# Side-chain changes in a minibinder against a CDGSH-type zinc finger

The target was the Zn-finger domain of a CDGSH type-containing protein from Actinomycetes.

Target sequence: MSTQETASEAAGPATPAATRITVVENGPLQVKGDVELVDHDGNAYQTRRTVFLCRCGQSASKPFCDGSHVRTQFSASERAGSTS

Starting binder sequence: NIIERFLRLNGISLSKVEIMKEPVKPGGKLDSFLYTPSKDRDILYNILFDKRKKTVYLYAMILDKGSVRHYAVEVPLKEAEEKTLEFFTKVANQ

In silico complex, binder last:
């Protein structure tokens, strides 16, 4: 009697979150992965695998990037661990 | 419409494209999509219609591993379809 079934089939929540947020130099926040984006009242926006969020404050379609960071010459090139 | 024409003219599969819907605002509309031609490149395309100014602001951002490039032009609404196709195609060929 041999059981070839492996216990590795036990799927736990140990998989790390797959969400990555990248701060695009002089541009938006790129959000990649499974996230729920909600407004102040908790209403969900329809999002997909990748979302680009305004951080320049000038988008006409907030919270989404509309390219205003180019028009306004938004500048932000900080890196993690930098104090400048 | 314009997005579908761009995709057809360039032979781009919808499987490489992610359409983003935006909230409707008075006097304006944003159409946005992400084109992922390869594992290491994403191209964000934006079409911002402004019916009050009668213009379209065309924006694209190429995200490569380790770099970012952006392109923008504002064109009259009357020329939007032709100029959008031209702009999107030029960006895709970068």
């Amino acid at each position: 009697m041999s059981t070839q079934e492996t216990a590795s089939e036990a799927a736990g929540p140990a998989t790390p979150a797959a969400t990555r947020i990248t701060v695009v130099e002089n541009g938006p926040l790129q959000v990649k992965g499974d996230v729920e984006l909600v407004d102040h009242d908790g209403n969900a926006y329809q999002t997909r695998r990748t979302v680009f969020l305004c951080r320049c404050g000038q988008s006409a379609s907030k919270p989404f990037c509309d390219g205003s960071h180019v028009r306004t010459q938004f500048s932000a090139s900080e890196r993690a661990g930098s104090t400048s | 419409n314009i997005i579908e024409r761009f995709l057809r003219l360039n032979g781009i599969s919808l499987s490489k494209v992610e359409i983003m819907k935006e909230p409707v605002k008075p006097g304006g509309k944003l159409d946005s999509f992400l084109y992922t031609p390869s594992k290491d490149r994403d191209i964000l395309y934006n079409i911002l219609f402004d019916k009050r100014k009668k213009t379209v602001y065309l924006y694209a951002m190429i995200l490569d591993k380790g770099s970012v490039r952006h392109y923008a032009v504002e064109v009259p609404l009357k020329e939007a379809e032709e100029k959008t196709l031209e702009f999107f195609t030029k960006v895709a060929n970068q």

Every structure and binding outcome described here was predicted by computation, not measured.

## The early strands and their connecting loop

Trial 1, Leu34→Arg, was predicted to destabilize the complex. Leu34, on the binder's second strand, had rested against target Thr50 and Phe52; with arginine there, the binder could not be placed reliably. A charged group is probably a poor substitute for a hydrocarbon beside this aromatic surface. The starting design remained the baseline.

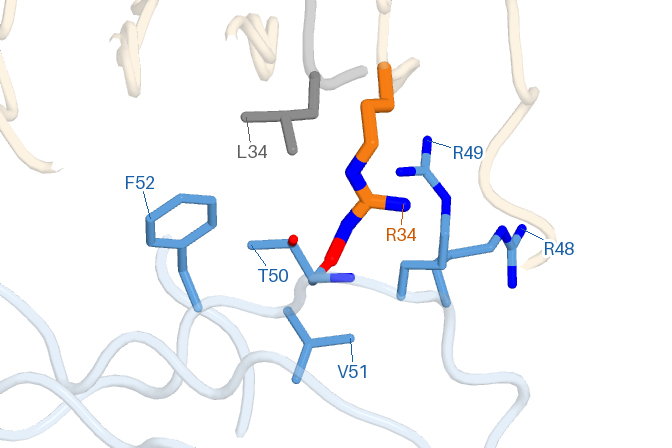
Leu34→Arg near target Thr50 and Phe52, with the old side chain in gray, the new one in orange and target residues in blue. Dashes in these pictures mark polar contacts in a single prediction; only those that persist from model to model count as bonds in the text.

In trial 2, Lys25→Gly + Leu30→Ser, predicted affinity decreased. Binder Lys25, in a loop, had only grazed target Ala60, while Leu30 on the second strand lay against target Ser61 and Asp66. The variant gave no dependable binding geometry. Added loop flexibility or lost nonpolar surface could have been responsible, and neither change was kept.

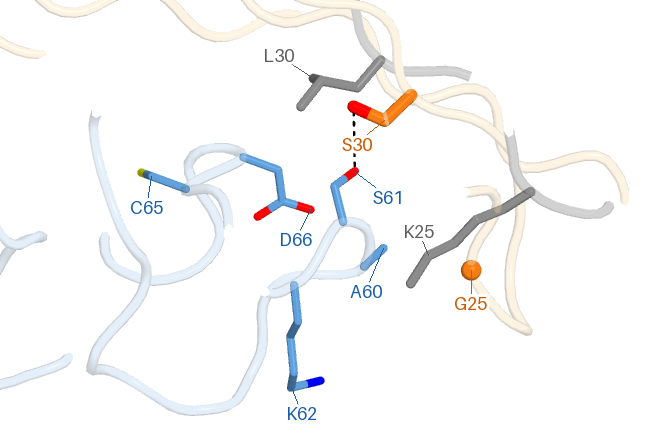
Lys25→Gly + Leu30→Ser, with target Ala60, Ser61 and Asp66.

Trial 3, Glu18→Tyr + Glu22→Met, left predicted affinity about the same. On the first strand, Glu18 had formed a salt bridge with target Arg49 and hydrogen bonds to the backbone of Arg49 and Thr50. Tyrosine bonded with target Thr47 and Arg48 instead, while methionine in the loop preserved the contact with target Phe64. Gains may have offset losses, and the baseline stood.

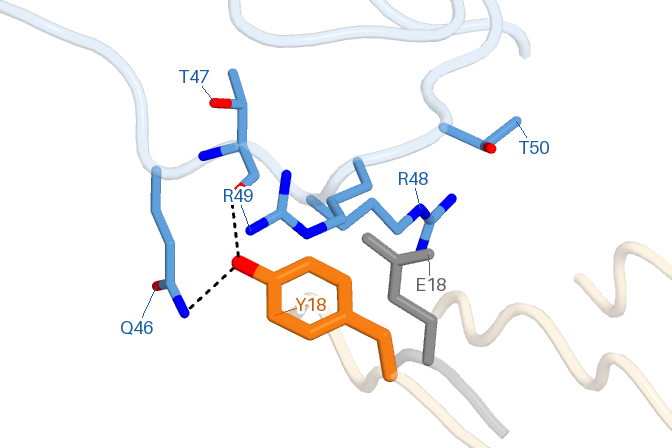
Glu18→Tyr beside target Thr47, Arg48, Arg49 and Thr50.

Leu30→Tyr, in trial 4, was expected to hurt and was set aside. Leucine had fitted against target Ser61 and Asp66, but with tyrosine the binder's position became uncertain. The larger, stiffer ring may have been hard to accommodate there.

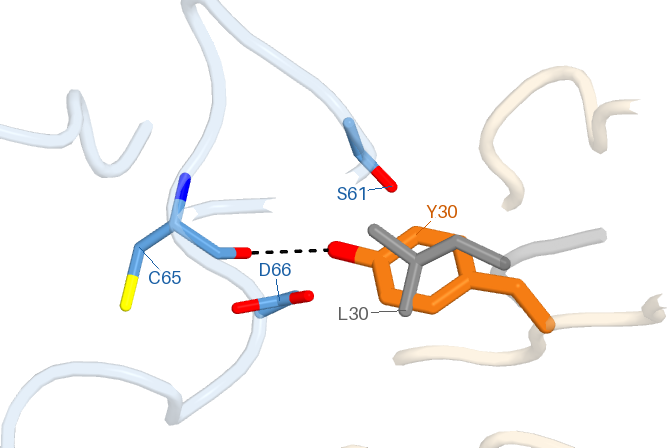
Leu30→Tyr near target Ser61, Cys65 and Asp66.

## The target's short helix and the loop before it

Trial 5, Glu22→Leu + Tyr59→His, was predicted to stabilize the complex greatly. Leu22 touched target Phe64 as glutamate had, but offered that ring a nonpolar partner. On the fourth strand, His59 retained tyrosine's contacts with target Gly67, His69 and Val70, without the hydrogen bond to His69.

Elsewhere, binder Tyr57 and His70 gained hydrogen bonds to the target backbone at Arg71 and Glu25, respectively. Binder Asn46 traded its bond to the backbone of target Cys65 for contact with Asp66, and binder Leu30 left target Ser61. Better matching at Phe64 or a smaller ring beside the helix could explain the gain, but their contributions could not be separated. Both changes entered the baseline.

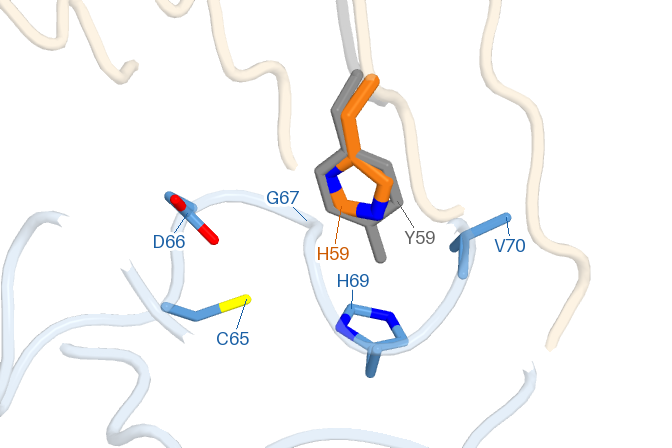
Tyr59→His beside target Gly67, His69 and Val70.

With His70→Asp in trial 6, predicted affinity increased. This fifth-strand position kept its hydrogen bond to target His69 and its contact with Val70, but lost the bond to the backbone of target Glu25. A carboxylate may be the better partner for the target histidine. Binder Val24 and Leu30 also reached target Ser61, and binder Leu48 met target Ala60, although binder His59 drew away from target His69 and Val70. Asp70 was carried forward.

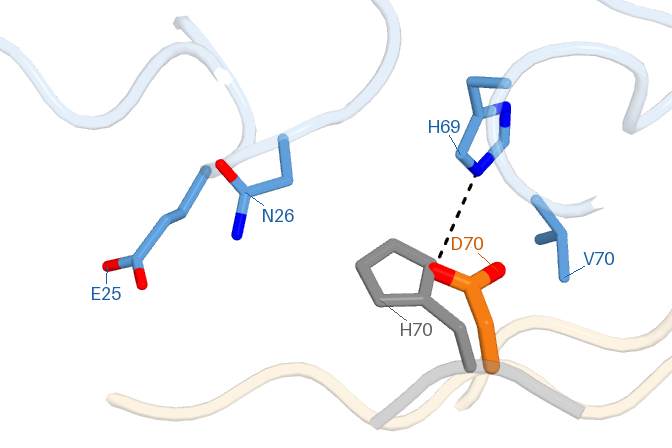
His70→Asp with target Glu25, His69 and Val70.

Trial 7, Gly28→Tyr, was expected to help. Glycine on the second strand had made no lasting contact, whereas tyrosine lay against target Ala60. The ring probably added buried surface, and tyrosine generally suits a strand better than glycine does. In the binder's loop, Pro23 gained a backbone hydrogen bond to target Ser61 and contact with Phe64, while Met20 moved from target Arg48 and Phe64 onto Phe52. Binder Glu18 lost its bond to the backbone of target Thr50. Tyr28 joined the baseline.

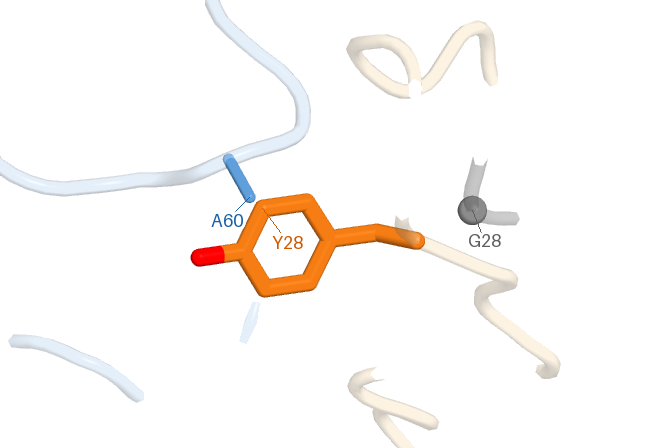
Gly28→Tyr next to target Ala60.

## The middle of the binder's sheet

Trial 8, Leu44→Asn, was predicted to destabilize the complex. Leu44, on the third strand, had lain against target Phe52. Asparagine still touched the ring and added a hydrogen bond to target Arg48, but binder Met20 left Phe52 for target Thr47, Arg48 and Val51. Binder Pro23 lost its bond to target Ser61, and binder Leu34 its contact with target Thr50. The new hydrogen bond apparently could not repay the loss of nonpolar cover around Phe52, so leucine stayed.

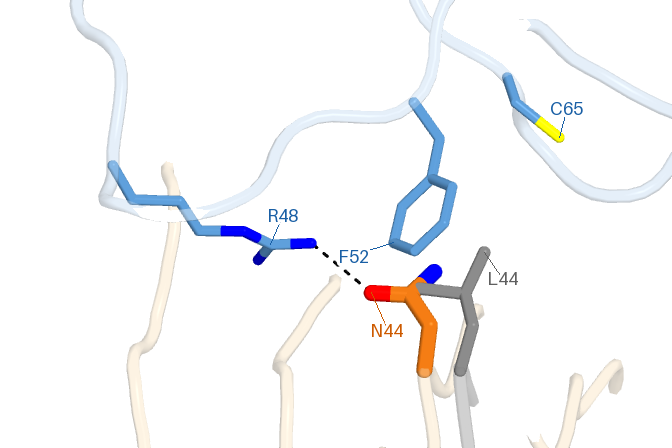
Leu44→Asn near target Arg48, Phe52 and Cys65.

Tyr57→Asn, in trial 9, made little difference to predicted affinity and was not adopted. On the fourth strand, tyrosine had touched target Gly67 and Arg71 and hydrogen-bonded to their backbones. Asparagine kept only the contact with Arg71, while binder His59 shifted from target Val70 to His69. The lost bonds may have contributed little, as often happens when water can replace them.

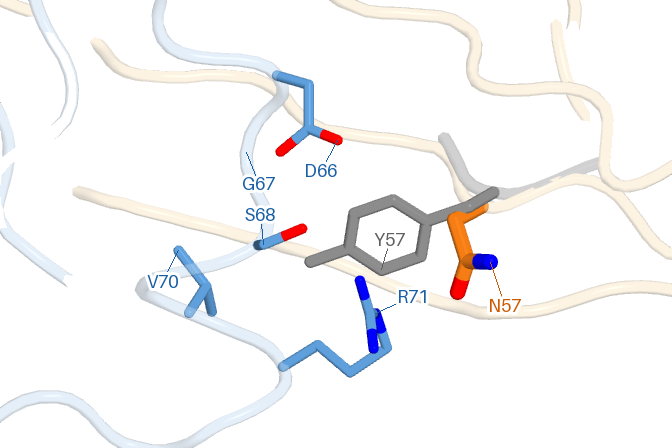
Tyr57→Asn beside target Gly67, Val70 and Arg71.

Predicted affinity decreased sharply with Met61→Tyr in trial 10. Methionine on the fourth strand had spanned target Pro28 and Phe52, whereas tyrosine met target Val24, Pro28 and His69 and missed Phe52. Binder Met20 also left Phe52, and binder Leu63 and Asp70 lost contact with target Val24 and Val70, respectively. A rigid ring seemingly could not fit where the flexible chain had, and disturbed its neighbors. Met61 was retained.

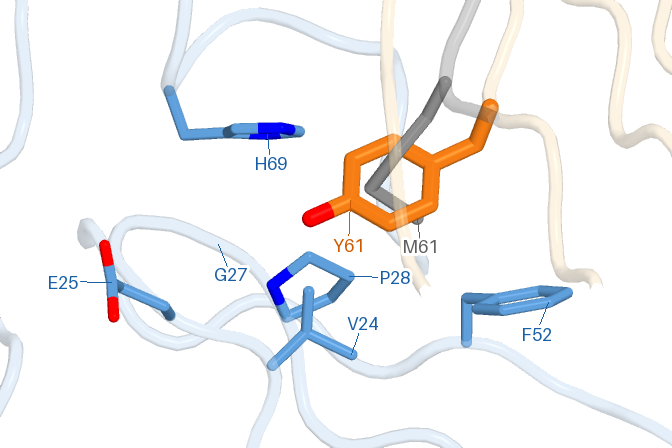
Met61→Tyr among target Val24, Pro28, Phe52 and His69.

Trial 11, Leu30→Ser + Met61→Leu, was expected to hurt. Ser30 replaced leucine's contact with target Asp66 by a hydrogen bond to target Ser61, and Leu61 preserved the contacts with target Pro28 and Phe52. Binder Met20 slid from target Phe52 to Phe64, and binder His59 lost target Val70. Either the smaller residue at 30 or the branched one at 61 might have loosened the fit. The baseline was unchanged.

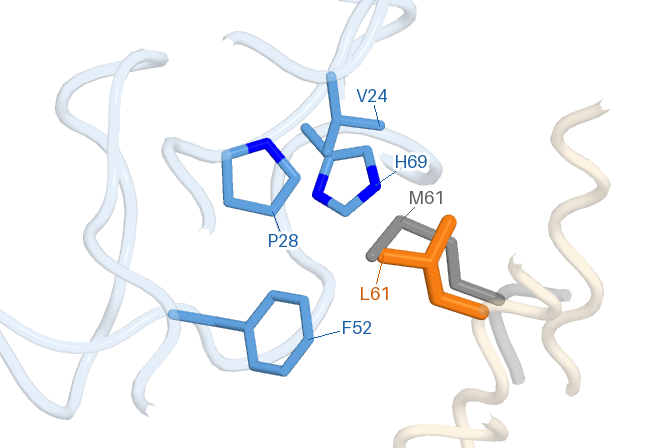
Met61→Leu with target Val24, Pro28 and Phe52.

## The binder's loop and the surrounding strands

In trial 12, Glu18→Lys + Pro23→Leu, predicted affinity decreased. Lys18 stayed against target Arg48 but lost glutamate's hydrogen bond to the Arg49 backbone. Pro23 had nestled against target Tyr45 and Phe64 and made a backbone bond to Ser61, whereas leucine only skimmed target Ala60 and Ser61. A positive charge near the arginines and a less constrained loop were both plausible costs, and the pair was dropped.

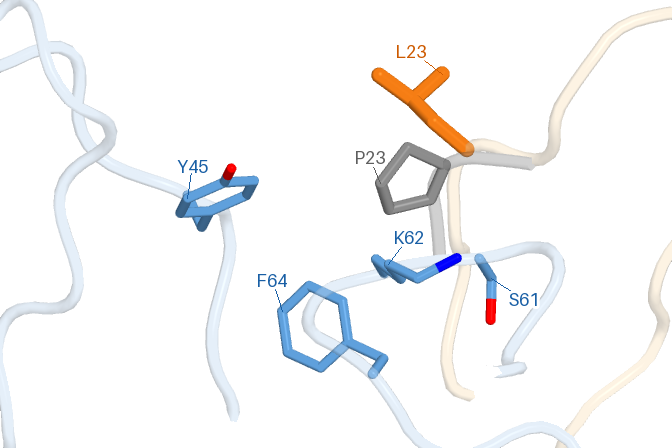
Pro23→Leu near target Tyr45, Ser61 and Phe64.

Trial 13, Leu48→Met + Asp70→Ile, was predicted to destabilize the complex severely. On the binder's third strand, residue 48 switched from target Ala60 to Asp66. Ile70 still touched target Val70, but its side chain could not hydrogen-bond to His69. Binder Met20 and Ala72 also parted from target Phe52 and Val70, respectively. Losing the bond to His69 may have mattered, although this trial did not isolate it. Neither change was kept.

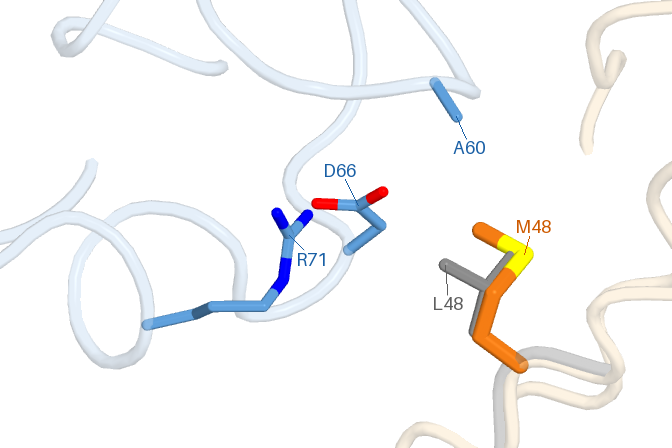
Leu48→Met with target Ala60, Asp66 and Arg71.

Lys21→Arg, in trial 14, was expected neither to help nor to hurt. This loop lysine had made only glancing contact with target Arg48, and arginine placed its like charge close to that residue. Any repulsion was apparently mild, perhaps screened by water. The baseline kept lysine.

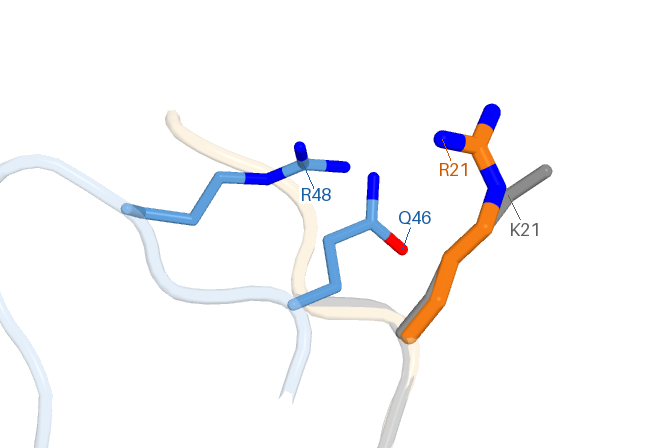
Lys21→Arg beside target Gln46 and Arg48.

Trial 15, Asn46→Ser, decreased predicted affinity. Asparagine on the third strand had leaned against target Asp66, which serine scarcely reached. Since both side chains are polar and uncharged, the shorter reach was the likely cost, and Asn46 stayed.

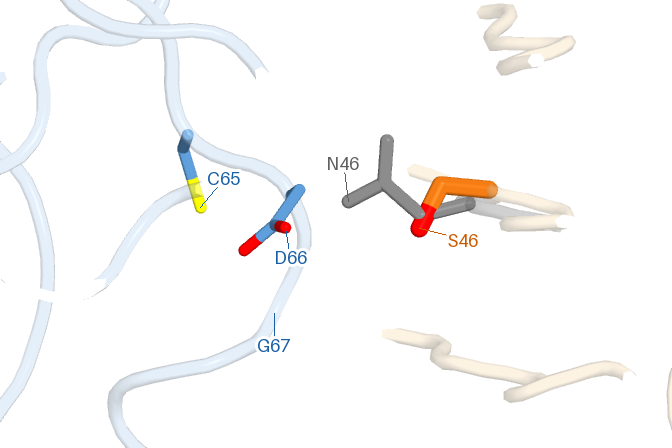
Asn46→Ser near target Cys65, Asp66 and Gly67.

Pro23→Tyr + Leu44→Asn, in trial 16, was expected to hurt badly. Tyr23 gave up proline's contacts with target Tyr45 and Phe64 and its backbone bond, merely brushing target Ser61. Asn44 again bonded to target Arg48 while touching Phe52, but binder Met20 and Leu34 both came off that ring. The penalty exceeded that of Leu44→Asn alone, suggesting that replacing proline did further damage. The pair was rejected.

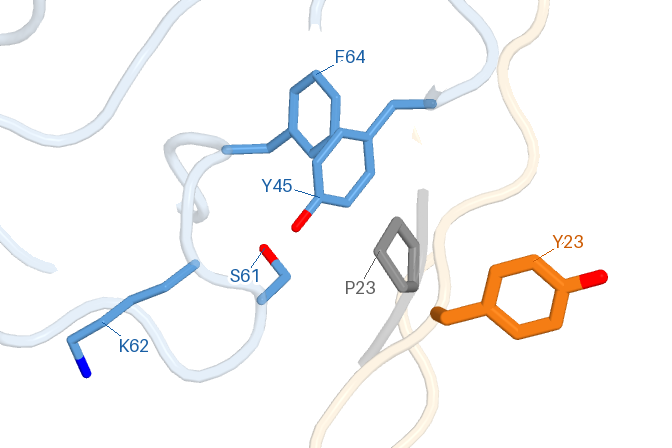
Pro23→Tyr with target Tyr45, Ser61 and Phe64.

Trial 17, Leu44→Glu + Val91→Ile, was predicted to destabilize the complex and was not carried forward. Glu44 remained against target Phe52 and formed a salt bridge with target Arg48. However, binder Met20 left Phe52, binder Pro23 lost its bond to target Ser61, and binder Leu63 lost target Val24. Position 91, in the binder's second helix, had no persistent target contact in either form, making the charge beside Phe52 the likelier, though unproven, cause.

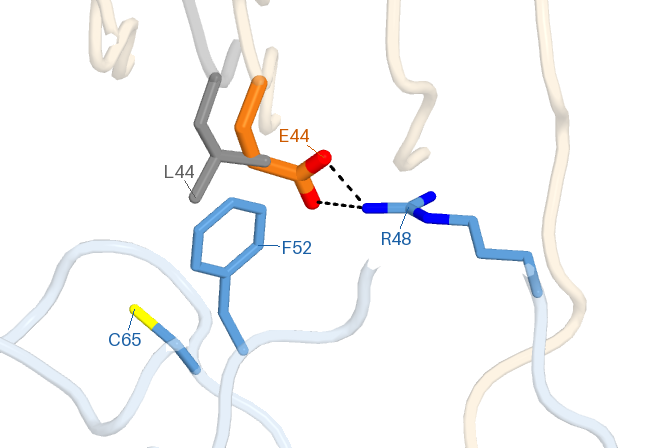
Leu44→Glu beside target Arg48, Phe52 and Cys65.

Predicted affinity was essentially unchanged by Ile19→Met in trial 18. At this first-strand position, both residues hydrogen-bonded to target Arg48 through their own backbone, which probably explains why the swap mattered little. Isoleucine remained in the baseline.

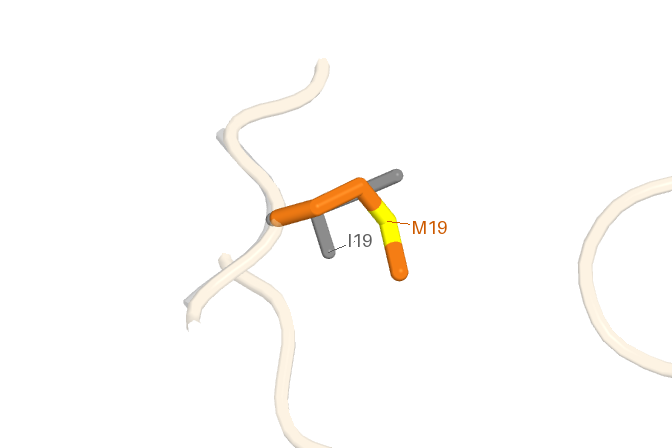
Ile19→Met, with no target residue near enough to be drawn.

Trial 19, Val24→Ile + Leu44→Asn, was expected to hurt. In the binder's loop, isoleucine kept valine's contact with target Ala60 and added Ser61. Asn44 once more touched target Phe52 and bonded to Arg48, while binder Met20 left Phe52. Binder Asp42 lost its salt bridge with target Lys32, and binder Leu63 its contact with target Val24. The larger loop residue evidently did not make up for a polar residue at 44, and the baseline held.

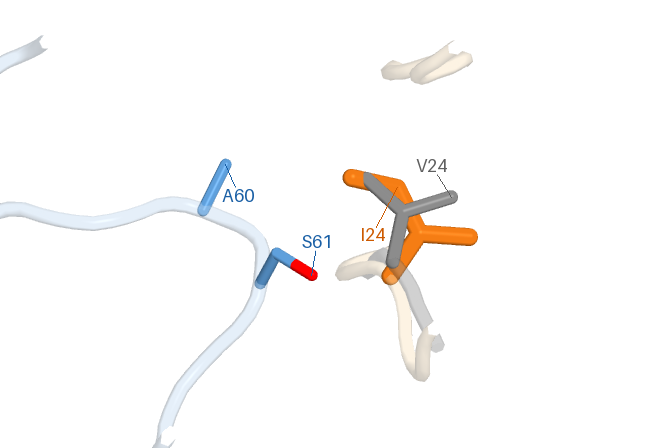
Val24→Ile in the binder, next to target Ala60 and Ser61.

## The interface as a whole

The best design carried Glu22→Leu + Gly28→Tyr + Tyr59→His + His70→Asp. Its predicted affinity was far higher than that of the starting design, and its interface was modelled with confidence.

Final binder sequence: NIIERFLRLNGISLSKVEIMKLPVKPGYKLDSFLYTPSKDRDILYNILFDKRKKTVYLHAMILDKGSVRDYAVEVPLKEAEEKTLEFFTKVANQ

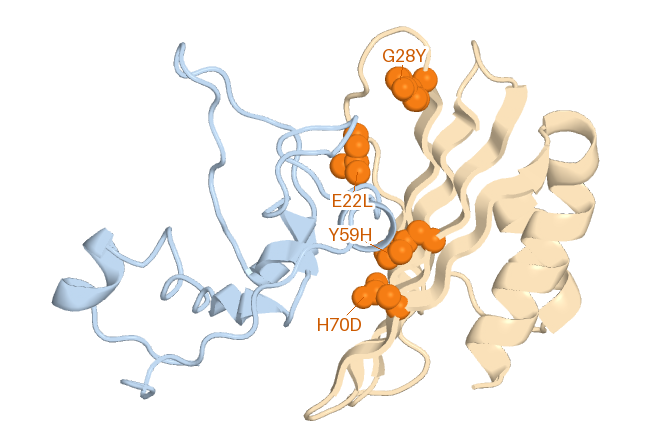
The whole final complex, with the target in pale blue, the binder in pale orange and the side chains that differ from the start as orange spheres.

The predictions favored nonpolar cover for target Phe52, supplied by binder Met20, Leu34, Leu44, Met61 and Leu63. Met20 left that ring in many of the poorer variants, even though it was never itself changed. Along the target's loop from Ala60 to Asp66, the preferred binder residues were proline at 23, tyrosine at 28, leucine at 30 and asparagine rather than serine at 46. Leucine at 22, against target Phe64, and histidine at 59, against the target helix, were favored as a pair. Binder position 70 did best with aspartate, which could hydrogen-bond to target His69. Binder positions 19, 21 and 57 tolerated the substitutions tried.

The predictions argued against arginine at binder position 34, tyrosine at 30 or 61, and combinations that removed Pro23. Most consistently, they disfavored polar or charged side chains at 44, where leucine against target Phe52 was preferred even to residues that added a hydrogen bond or salt bridge to target Arg48.